Scientist: A histidine sits among the strand residues of this site on our target, a DUF4286 domain-containing protein from an unclassified Prevotella. The binder is a nanobody, numbered sequentially along its chain.

The target sequence is MILLNTSFHLDSVLRDEFLSWINDVYKPAISSSGNFSDFLFARILEEVGQGVDAYCFQCRSASESDAKDWRDNAGVKLMSSFARRFPERVVYFTTLMEIL

The starting binder is QVQLVESGGGLVQTGGSLRLSCAASGRTKFIQVIGWFRQAPGKEREFVSSIELSKGSTFYANSVKGRFTISRDNAKNTVYLQMNSLKAEDTAVYYCAAGLFSWLPHTDPESYKYWGQGTQVTVSS

Co-folded model of the target and the binder:
């Protein structure tokens, strides 16, 4: 079982725009692919910098290849599209993990 | 966009010391880790040392542990690498690098998004 985790660090002022994008764009898109389950979206409480908010979006996949395909294709396109709306104010990183 | 500028390289005798500086400018608020890497001719870039900017935690490659010290200036966007007891094997171009996620492996160059141009360190006998 694969855990797909995307970490986001963004300007704190972008909170509302980011939450809307997660709920209205990203989560619907990854859910509709049919390859992922057990979605979790959380704010990271550990401080990562002044004026910076941190979040993670997690989900599970039975297939490492499906997780890699999402990360490298549809997922990166969605992330890039959001980041381009706010140049140099959003950074993200996707980590694939095996659940032991 | 972040710019990293190294300084402090040069020629030094075996057993000598040098202090490298890495000055960060631009949109530095997302930087979480500064790392030092080095590359000798014909070799791959290797990890030397890193520091997490929030907690101040430091990490060292085994080959430099006890001889090199990484530190930061709290008032400036500058990280230092104090290199003592230098050996011929320390001869390389030294690069500083900035990572945006401190939990990524510090020893992996792909963990770092921004890189300096490098500064030459030459240790002569």
């Amino acid at each position: 079982m694969i855990l797909l985790n995307t970490s986001f660090h963004l300007d704190s002022v972008l909170r509302d725009e980011f939450l809307s994008w997660i709920n209205d764009v990203y989560k619907p898109a990854i859910s509709s692919s049919g390859n992922f389950s057990d979605f979790l979206f959380a704010r990271i409480l550990e401080e990562v910098g002044q004026g910076v908010d941190a979040y993670c979006f997690q989900c599970r996949s039975a297939s490492e290849s499906d997780a890699k395909d999402w990360r490298d294709n549809a997922g990166v396109k969605l992330m890039s599209s959001f980041a381009r709306r706010f140049p140099e104010r959003v950074v993200y990183f996707t980590t694939l993990m095996e659940i032991l | 966009q972040v710019q990293l500028v190294e300084s402090g390289g040069g020629l030094v005798q075996t057993g000598g010391s040098l202090r490298l500086s890495c000055a960060a400018s631009g949109r530095t608020k997302f930087i979480q880790v500064i790392g030092w890497f080095r590359q000798a001719p014909g070799k791959e870039r290797e990890f030397v040392s890193s520091i997490e900017l929030s907690k101040g935690s430091t990490f060292y490659a085994n080959s430099v542990k006890g001889r090199f010290t990484i530190s930061r200036d709290n008032a400036k966007n500058t990280v230092y690498l104090q290199m003592n007891s230098l050996k011929a094997e320390d001869t390389a171009v030294y690069y500083c690098a900035a990572g945006l996620f401190s939990w990524l492996p510090h020893t992996d160059p792909e963990s770092y998004k921004y890189w300096g141009q490098g500064t030459q360190v030459t240790v002569s006998s």

Colleague: That histidine is the target's His9. Every structure and every effect on binding here is computed, not measured. Each step changes the parent, the best binder so far.

Scientist: Would p.Arg27Tyr with p.Leu104Ile strengthen the grip?

Colleague: No, the predicted grip weakens. In the parent, Arg27 in CDR1 hydrogen-bonds to the backbone of target Glu88, and Leu104 in CDR3 rests on target Phe93. The variant has no reliable pose, so its contacts are unknown.

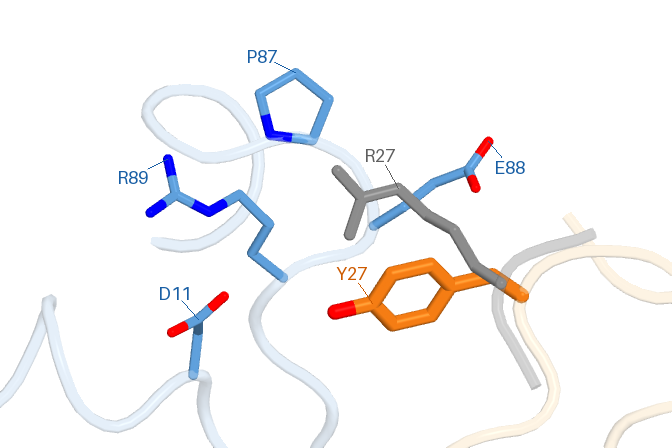
p.Arg27Tyr near target Glu88 and Arg89, with the old side chain gray, the new one orange and target residues blue. Dashes in these pictures mark polar contacts in a single prediction; some don't hold up in repeat predictions, and the text doesn't count them.

Scientist: Do p.Phe30Leu, p.Ser54Asn and p.Leu104Met together do anything to binding?

Colleague: Yes, they are predicted to weaken it. Phe30 in CDR1 nestles among target His9, Leu10, Val52, Arg89 and Val91, while Ser54 in CDR2 has no lasting contact. With the new pose uncertain, no single change can be blamed.

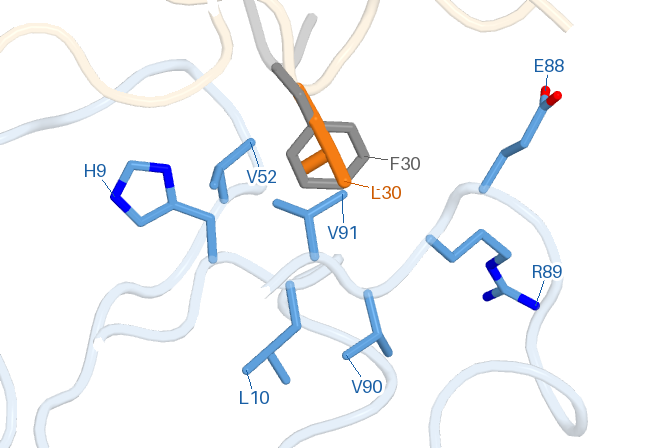
p.Phe30Leu beside target His9, Leu10, Val52 and Val91.

Scientist: Does the p.Arg27His variant bind less or more avidly?

Colleague: About equally, by prediction, so the parent stays. Histidine loses the backbone hydrogen bond but still lies against target Glu88, which suggests that bond is dispensable.

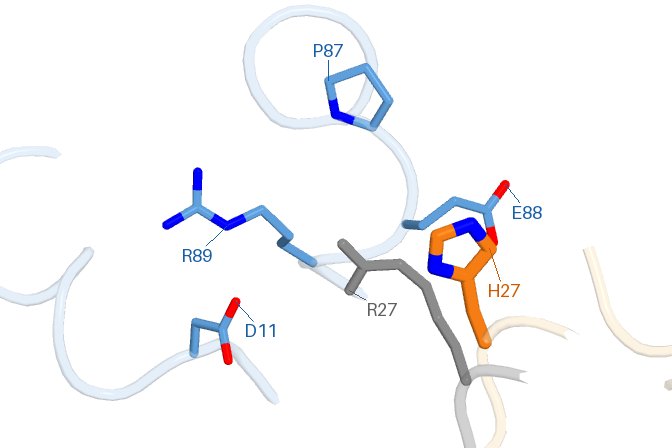
p.Arg27His near target Pro87, Glu88 and Arg89.

Scientist: Would p.Phe30Leu, p.Glu52Gln and p.Trp103Pro leave it binding any differently?

Colleague: Yes, more weakly in the model, with no settled pose. The binder's Glu52 has no steady partner, and Trp103 only grazes target Ser7, Phe93 and Thr95. Proline might distort CDR3, but it isn't tested alone.

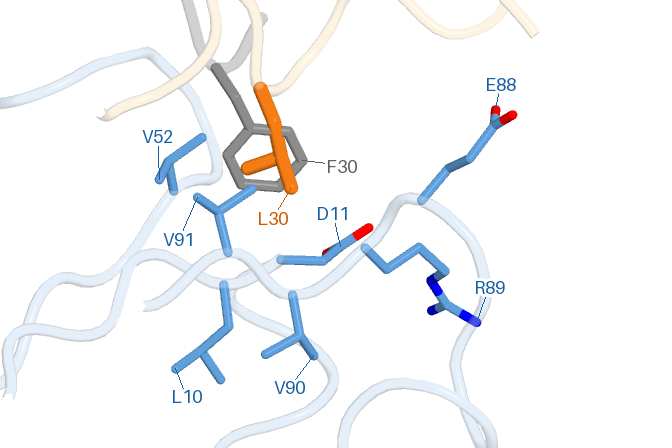
p.Phe30Leu near target Leu10, Val52 and Val91.

Scientist: Predict the consequence of p.Lys29Gly for target engagement.

Colleague: Weaker engagement is expected. Lys29 in CDR1 forms a salt bridge with target Asp11 and leans on Val52. Glycine offers neither charge nor side chain, which probably explains the cost, though its pose is unresolved.

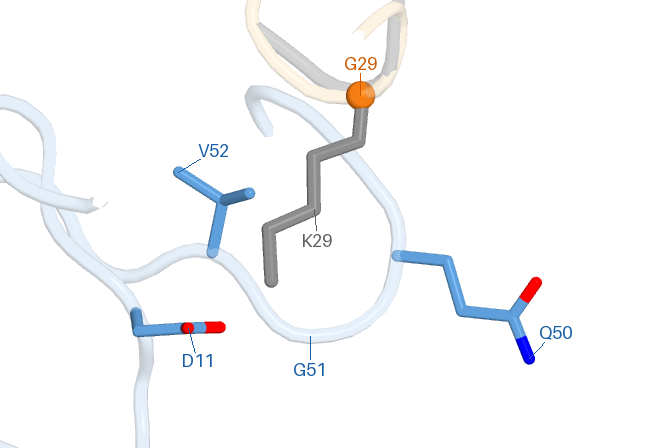
p.Lys29Gly beside target Asp11 and Val52.

Scientist: Would p.Arg27Tyr, p.Phe101Ile and p.Leu104Phe tighten the hold?

Colleague: No, the predicted hold is far weaker, and the pose is doubtful. Phe101 in CDR3 covers target Ser7, His9, Val91, Tyr92 and Phe93. A flat ring plausibly suits that strand surface better than branched isoleucine, but the other changes may contribute.

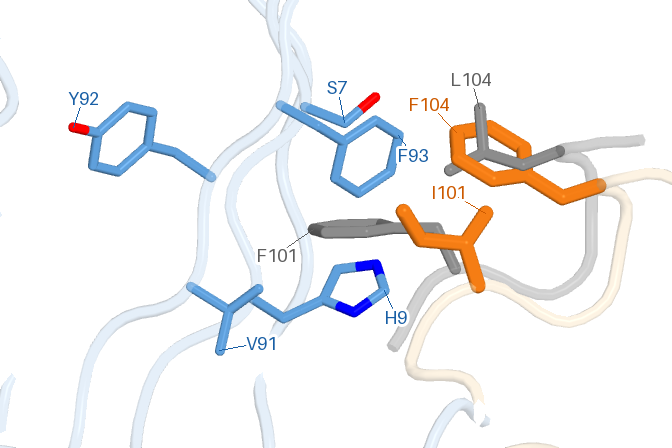
p.Phe101Ile and p.Leu104Phe near target His9, Val91 and Phe93.

Scientist: Does p.Leu104Asp do anything to binding?

Colleague: Yes, it weakens predicted binding greatly, leaving no credible pose. Leucine lay on target Phe93, and a short, negative side chain is probably a poor partner for that electron-rich ring.

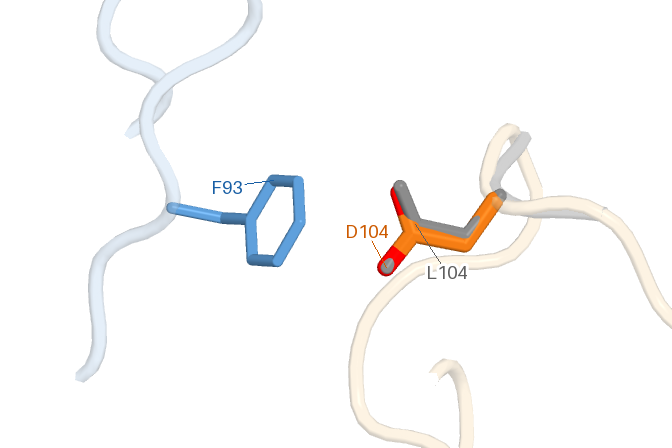
p.Leu104Asp by target Phe93, with the variant laid onto the parent's pose.

Scientist: Is p.Trp103Leu less or more avid than the parent?

Colleague: Less avid, as modelled, and not placed with confidence. The tryptophan's glancing contacts hardly explain that. Perhaps its bulk supports the shape of CDR3.

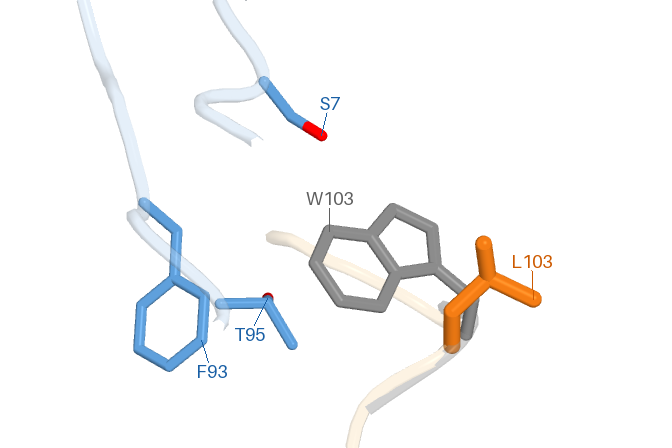
p.Trp103Leu near target Ser7, Phe93 and Thr95.

Scientist: Would p.Arg27Lys, p.Leu100Ile and p.Trp103Glu make it bind any differently?

Colleague: Yes, far more weakly by prediction. Leu100 in CDR3 makes a backbone hydrogen bond to target His9 and touches Val91. Isoleucine could disturb that fit, and glutamate replaces a large ring with a charge, but no dependable pose tells us which matters.

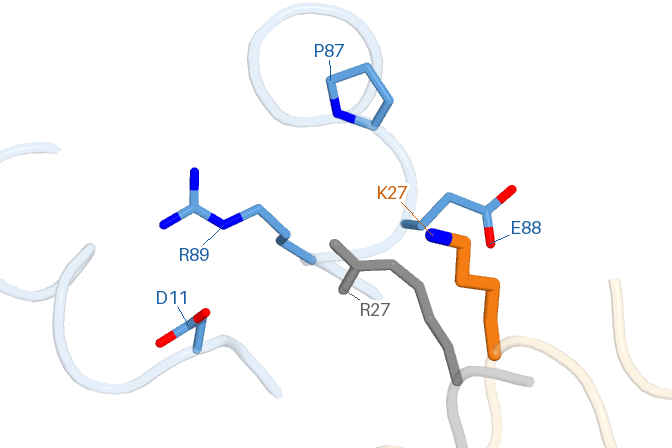
p.Arg27Lys near target Glu88 and Arg89.

Scientist: What do you predict for p.Phe30Leu, p.Leu100Ala and p.Trp103Pro?

Colleague: Much weaker engagement is expected, with the placement unclear. The binder's side chains at 30 and 100 both meet target Val91, so shrinking them together may leave it poorly covered. The proline confounds that reading.

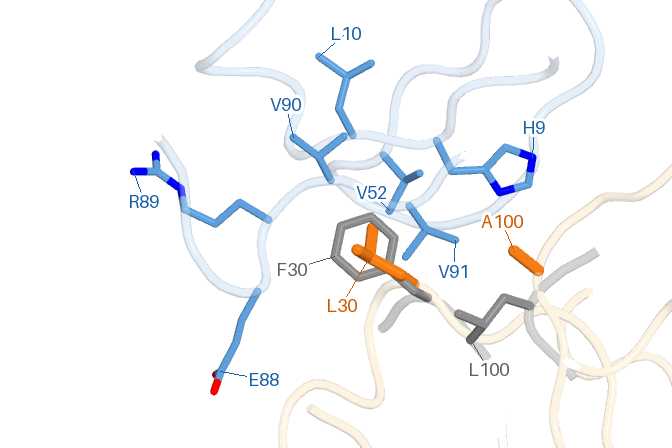
p.Phe30Leu and p.Leu100Ala around target His9, Val52 and Val91.

Scientist: Would p.Phe30Tyr with p.Leu104Thr strengthen the grip?

Colleague: No, the computed grip is far weaker, with no trustworthy pose. Tyrosine would bring a hydroxyl toward target Leu10 and Val52, and threonine offers Phe93 less nonpolar surface. Either could hurt.

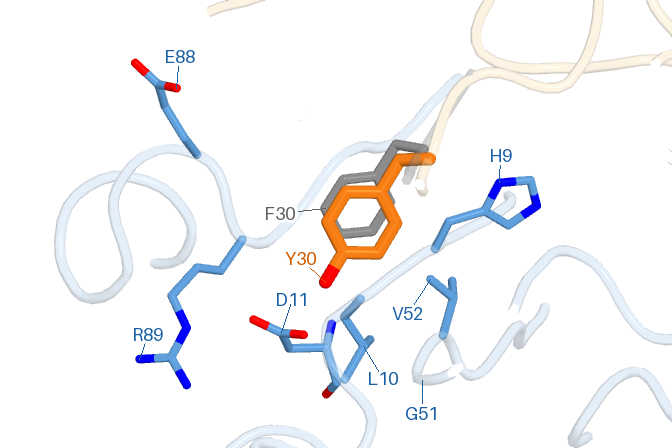
p.Phe30Tyr near target His9, Leu10 and Val52, with the variant laid onto the parent's pose.

Scientist: Do p.Phe30Leu and p.Leu104Arg affect binding at all?

Colleague: Yes, they strengthen it in the prediction, and this becomes the parent. Leu30 keeps the phenylalanine's partners and adds target Val90. Arg104 stays against target Phe93, where a positive charge could interact with the ring. Meanwhile, Arg27's hydrogen bond moves to the backbone of target Pro87, and Lys29 lies against Asp11. Leu30 also appeared in losing variants, so its companions seem to matter, and neither change earns sole credit.

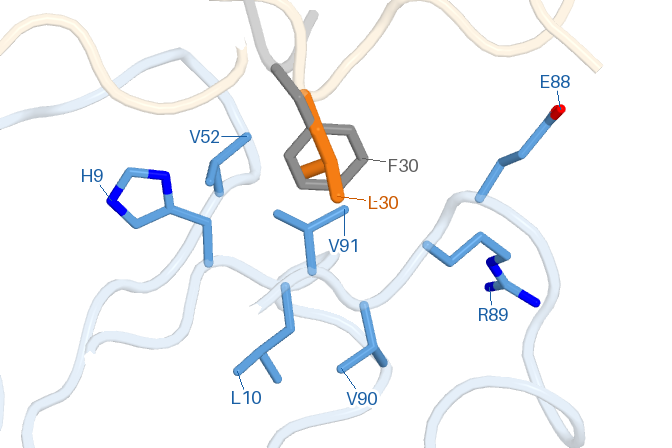
p.Phe30Leu among target Leu10, Val52, Val90 and Val91.

Scientist: With p.Leu30Ile and p.Ser54Thr, is it less or more avid?

Colleague: Far less avid, the model suggests, and the pose is uncertain. Ser54 now just brushes target Glu47 and Gly49. Isoleucine branches nearer the backbone than leucine and may fit the pocket by target Val52 badly, though threonine could share the blame.

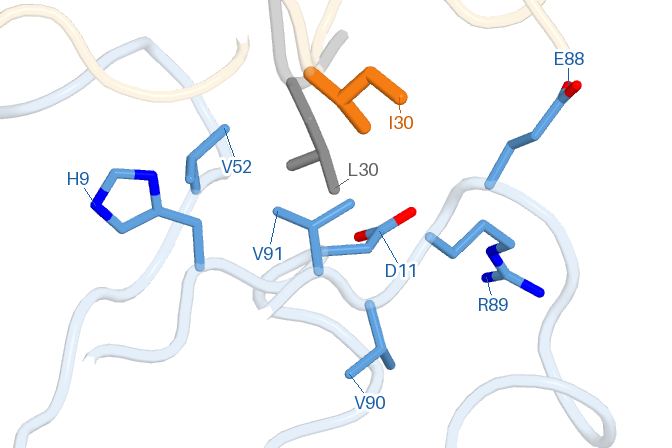
p.Leu30Ile near target Val52, Val90 and Val91, with the variant laid onto the parent's pose.

Scientist: Would p.Arg27Lys with p.Arg104Gln alter binding?

Colleague: Yes, it is predicted to be far weaker. Lys27 keeps the bond to target Pro87 and the contact with Glu88, but leaves Arg89. Gln104 scarcely reaches target Phe93. Elsewhere, Leu30 loses target His9 while Gln32 settles against target Val48. Uncovering Phe93 is a plausible cause, though not an isolated one.

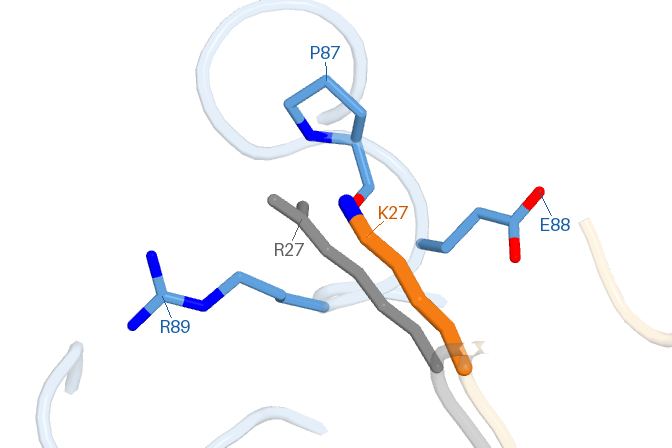
p.Arg27Lys beside target Pro87, Glu88 and Arg89.

Scientist: Predict what p.Leu100Tyr does to engagement.

Colleague: Stronger engagement is expected, and it is carried forward. Tyrosine keeps the backbone bond to target His9 and the contact with Val91. Leu30 slips off His9, and Arg27 no longer has its positive charge close to that of target Arg89. Less repulsion or the broader ring may help, but the contacts don't settle it.

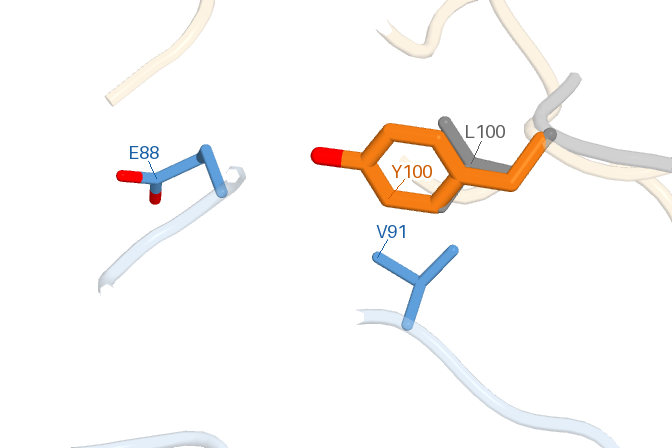
p.Leu100Tyr near target Glu88 and Val91.

Scientist: Would p.Leu30His, p.Phe101Leu and p.Arg104Tyr improve the grip?

Colleague: No, the modelled grip is much weaker, with no convincing pose. Histidine puts polar atoms in a largely nonpolar pocket, leucine removes the ring over target Val91 and Tyr92, and tyrosine removes the charge by Phe93. Their effects can't be separated.

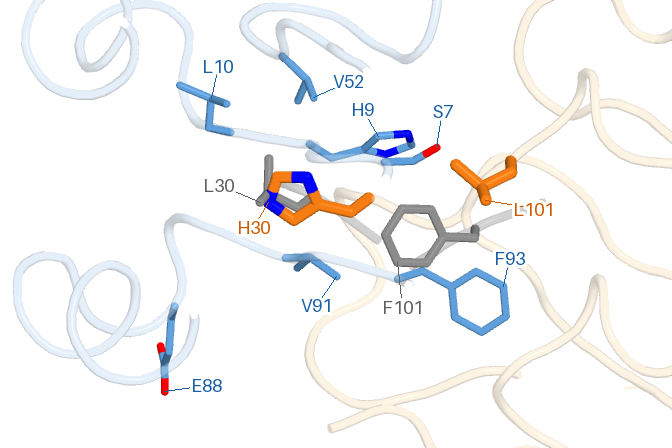
p.Leu30His and p.Phe101Leu near target His9, Val52, Val91 and Phe93.

Scientist: Do p.Arg27Ile, p.Gly99Leu and p.Tyr114Arg do anything to binding?

Colleague: Yes, they are predicted to strengthen it, giving a new parent. In CDR3, Arg114 makes a salt bridge with target Glu88 where tyrosine made a hydrogen bond. Ile27 gives up the bond to target Pro87 and lies against Glu88 and Arg89. Position 99 has no steady contact before or after.

The binder's Val2 also meets Glu88, and Leu30 regains His9, while Gln1 loses its bond to Glu88 and Lys29 lets go of target Gly51. Moving a positive charge from near Arg89 to pair with Glu88 makes chemical sense, but the credit belongs to the set.

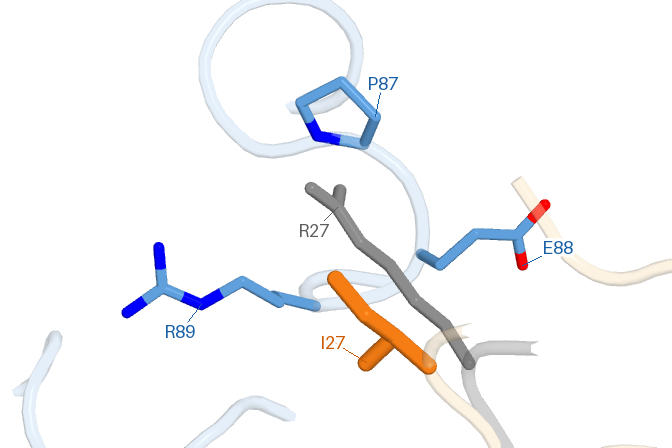
p.Arg27Ile beside target Pro87, Glu88 and Arg89.

Scientist: And p.Phe101Tyr, p.Lys113Thr and p.Arg114Phe, less or more avid?

Colleague: Far less avid by prediction, with no firm pose. Phenylalanine at 114 cannot form the salt bridge to target Glu88, and a hydroxyl at 101 may crowd the target's strands. Lys113 had no stable contact to lose.

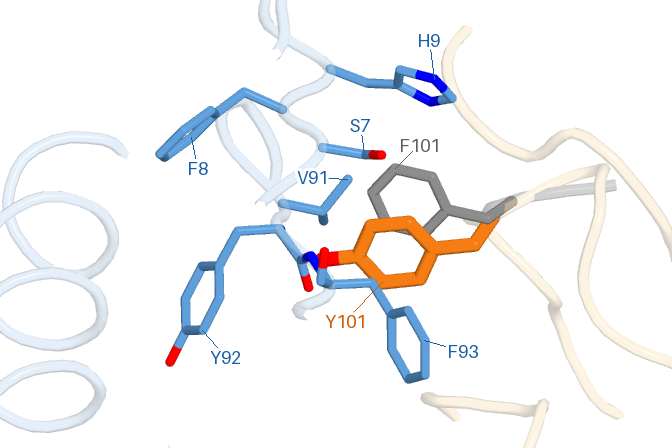
p.Phe101Tyr near target Ser7, His9, Val91 and Phe93, with the variant laid onto the parent's pose.

Scientist: Which design comes out best?

Colleague: The one carrying p.Arg27Ile, p.Phe30Leu, p.Gly99Leu, p.Leu100Tyr, p.Leu104Arg and p.Tyr114Arg. Its predicted binding is far better than the starting binder's, and its interface is modelled confidently.

Its sequence is QVQLVESGGGLVQTGGSLRLSCAASGITKLIQVIGWFRQAPGKEREFVSSIELSKGSTFYANSVKGRFTISRDNAKNTVYLQMNSLKAEDTAVYYCAALYFSWRPHTDPESYKRWGQGTQVTVSS

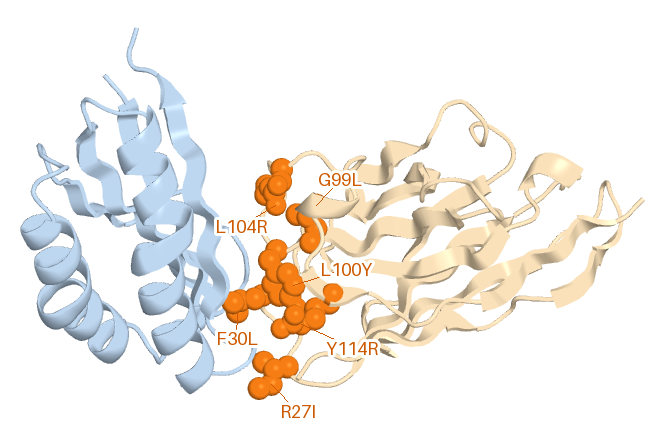
The whole final complex, with the target pale blue, the binder pale orange and side chains that differ from the start as orange spheres.

Scientist: So what does this target want from a binder?

Colleague: The predictions favor a nonpolar centre with matched charges around it. The binder's Leu30 fills the pocket by target Leu10, Val52 and Val91, and Phe101 spreads across the strands, though its replacements never came alone. Tyr100 bonds to target His9 through its backbone and, in the final model, also hydrogen-bonds to Glu88. Trp103 and long, positive Arg104 cover target Phe93. Lys29 pairs with target Asp11 and Arg114 with Glu88, while position 27 can be nonpolar.

They disfavor stripping the side chain from 29, trading Trp103 for leucine, or putting aspartate at 104. Less certainly, since these came in combinations, they argue against polar groups or isoleucine at 30, replacing Phe101, and losing the positive charge at 104 or 114.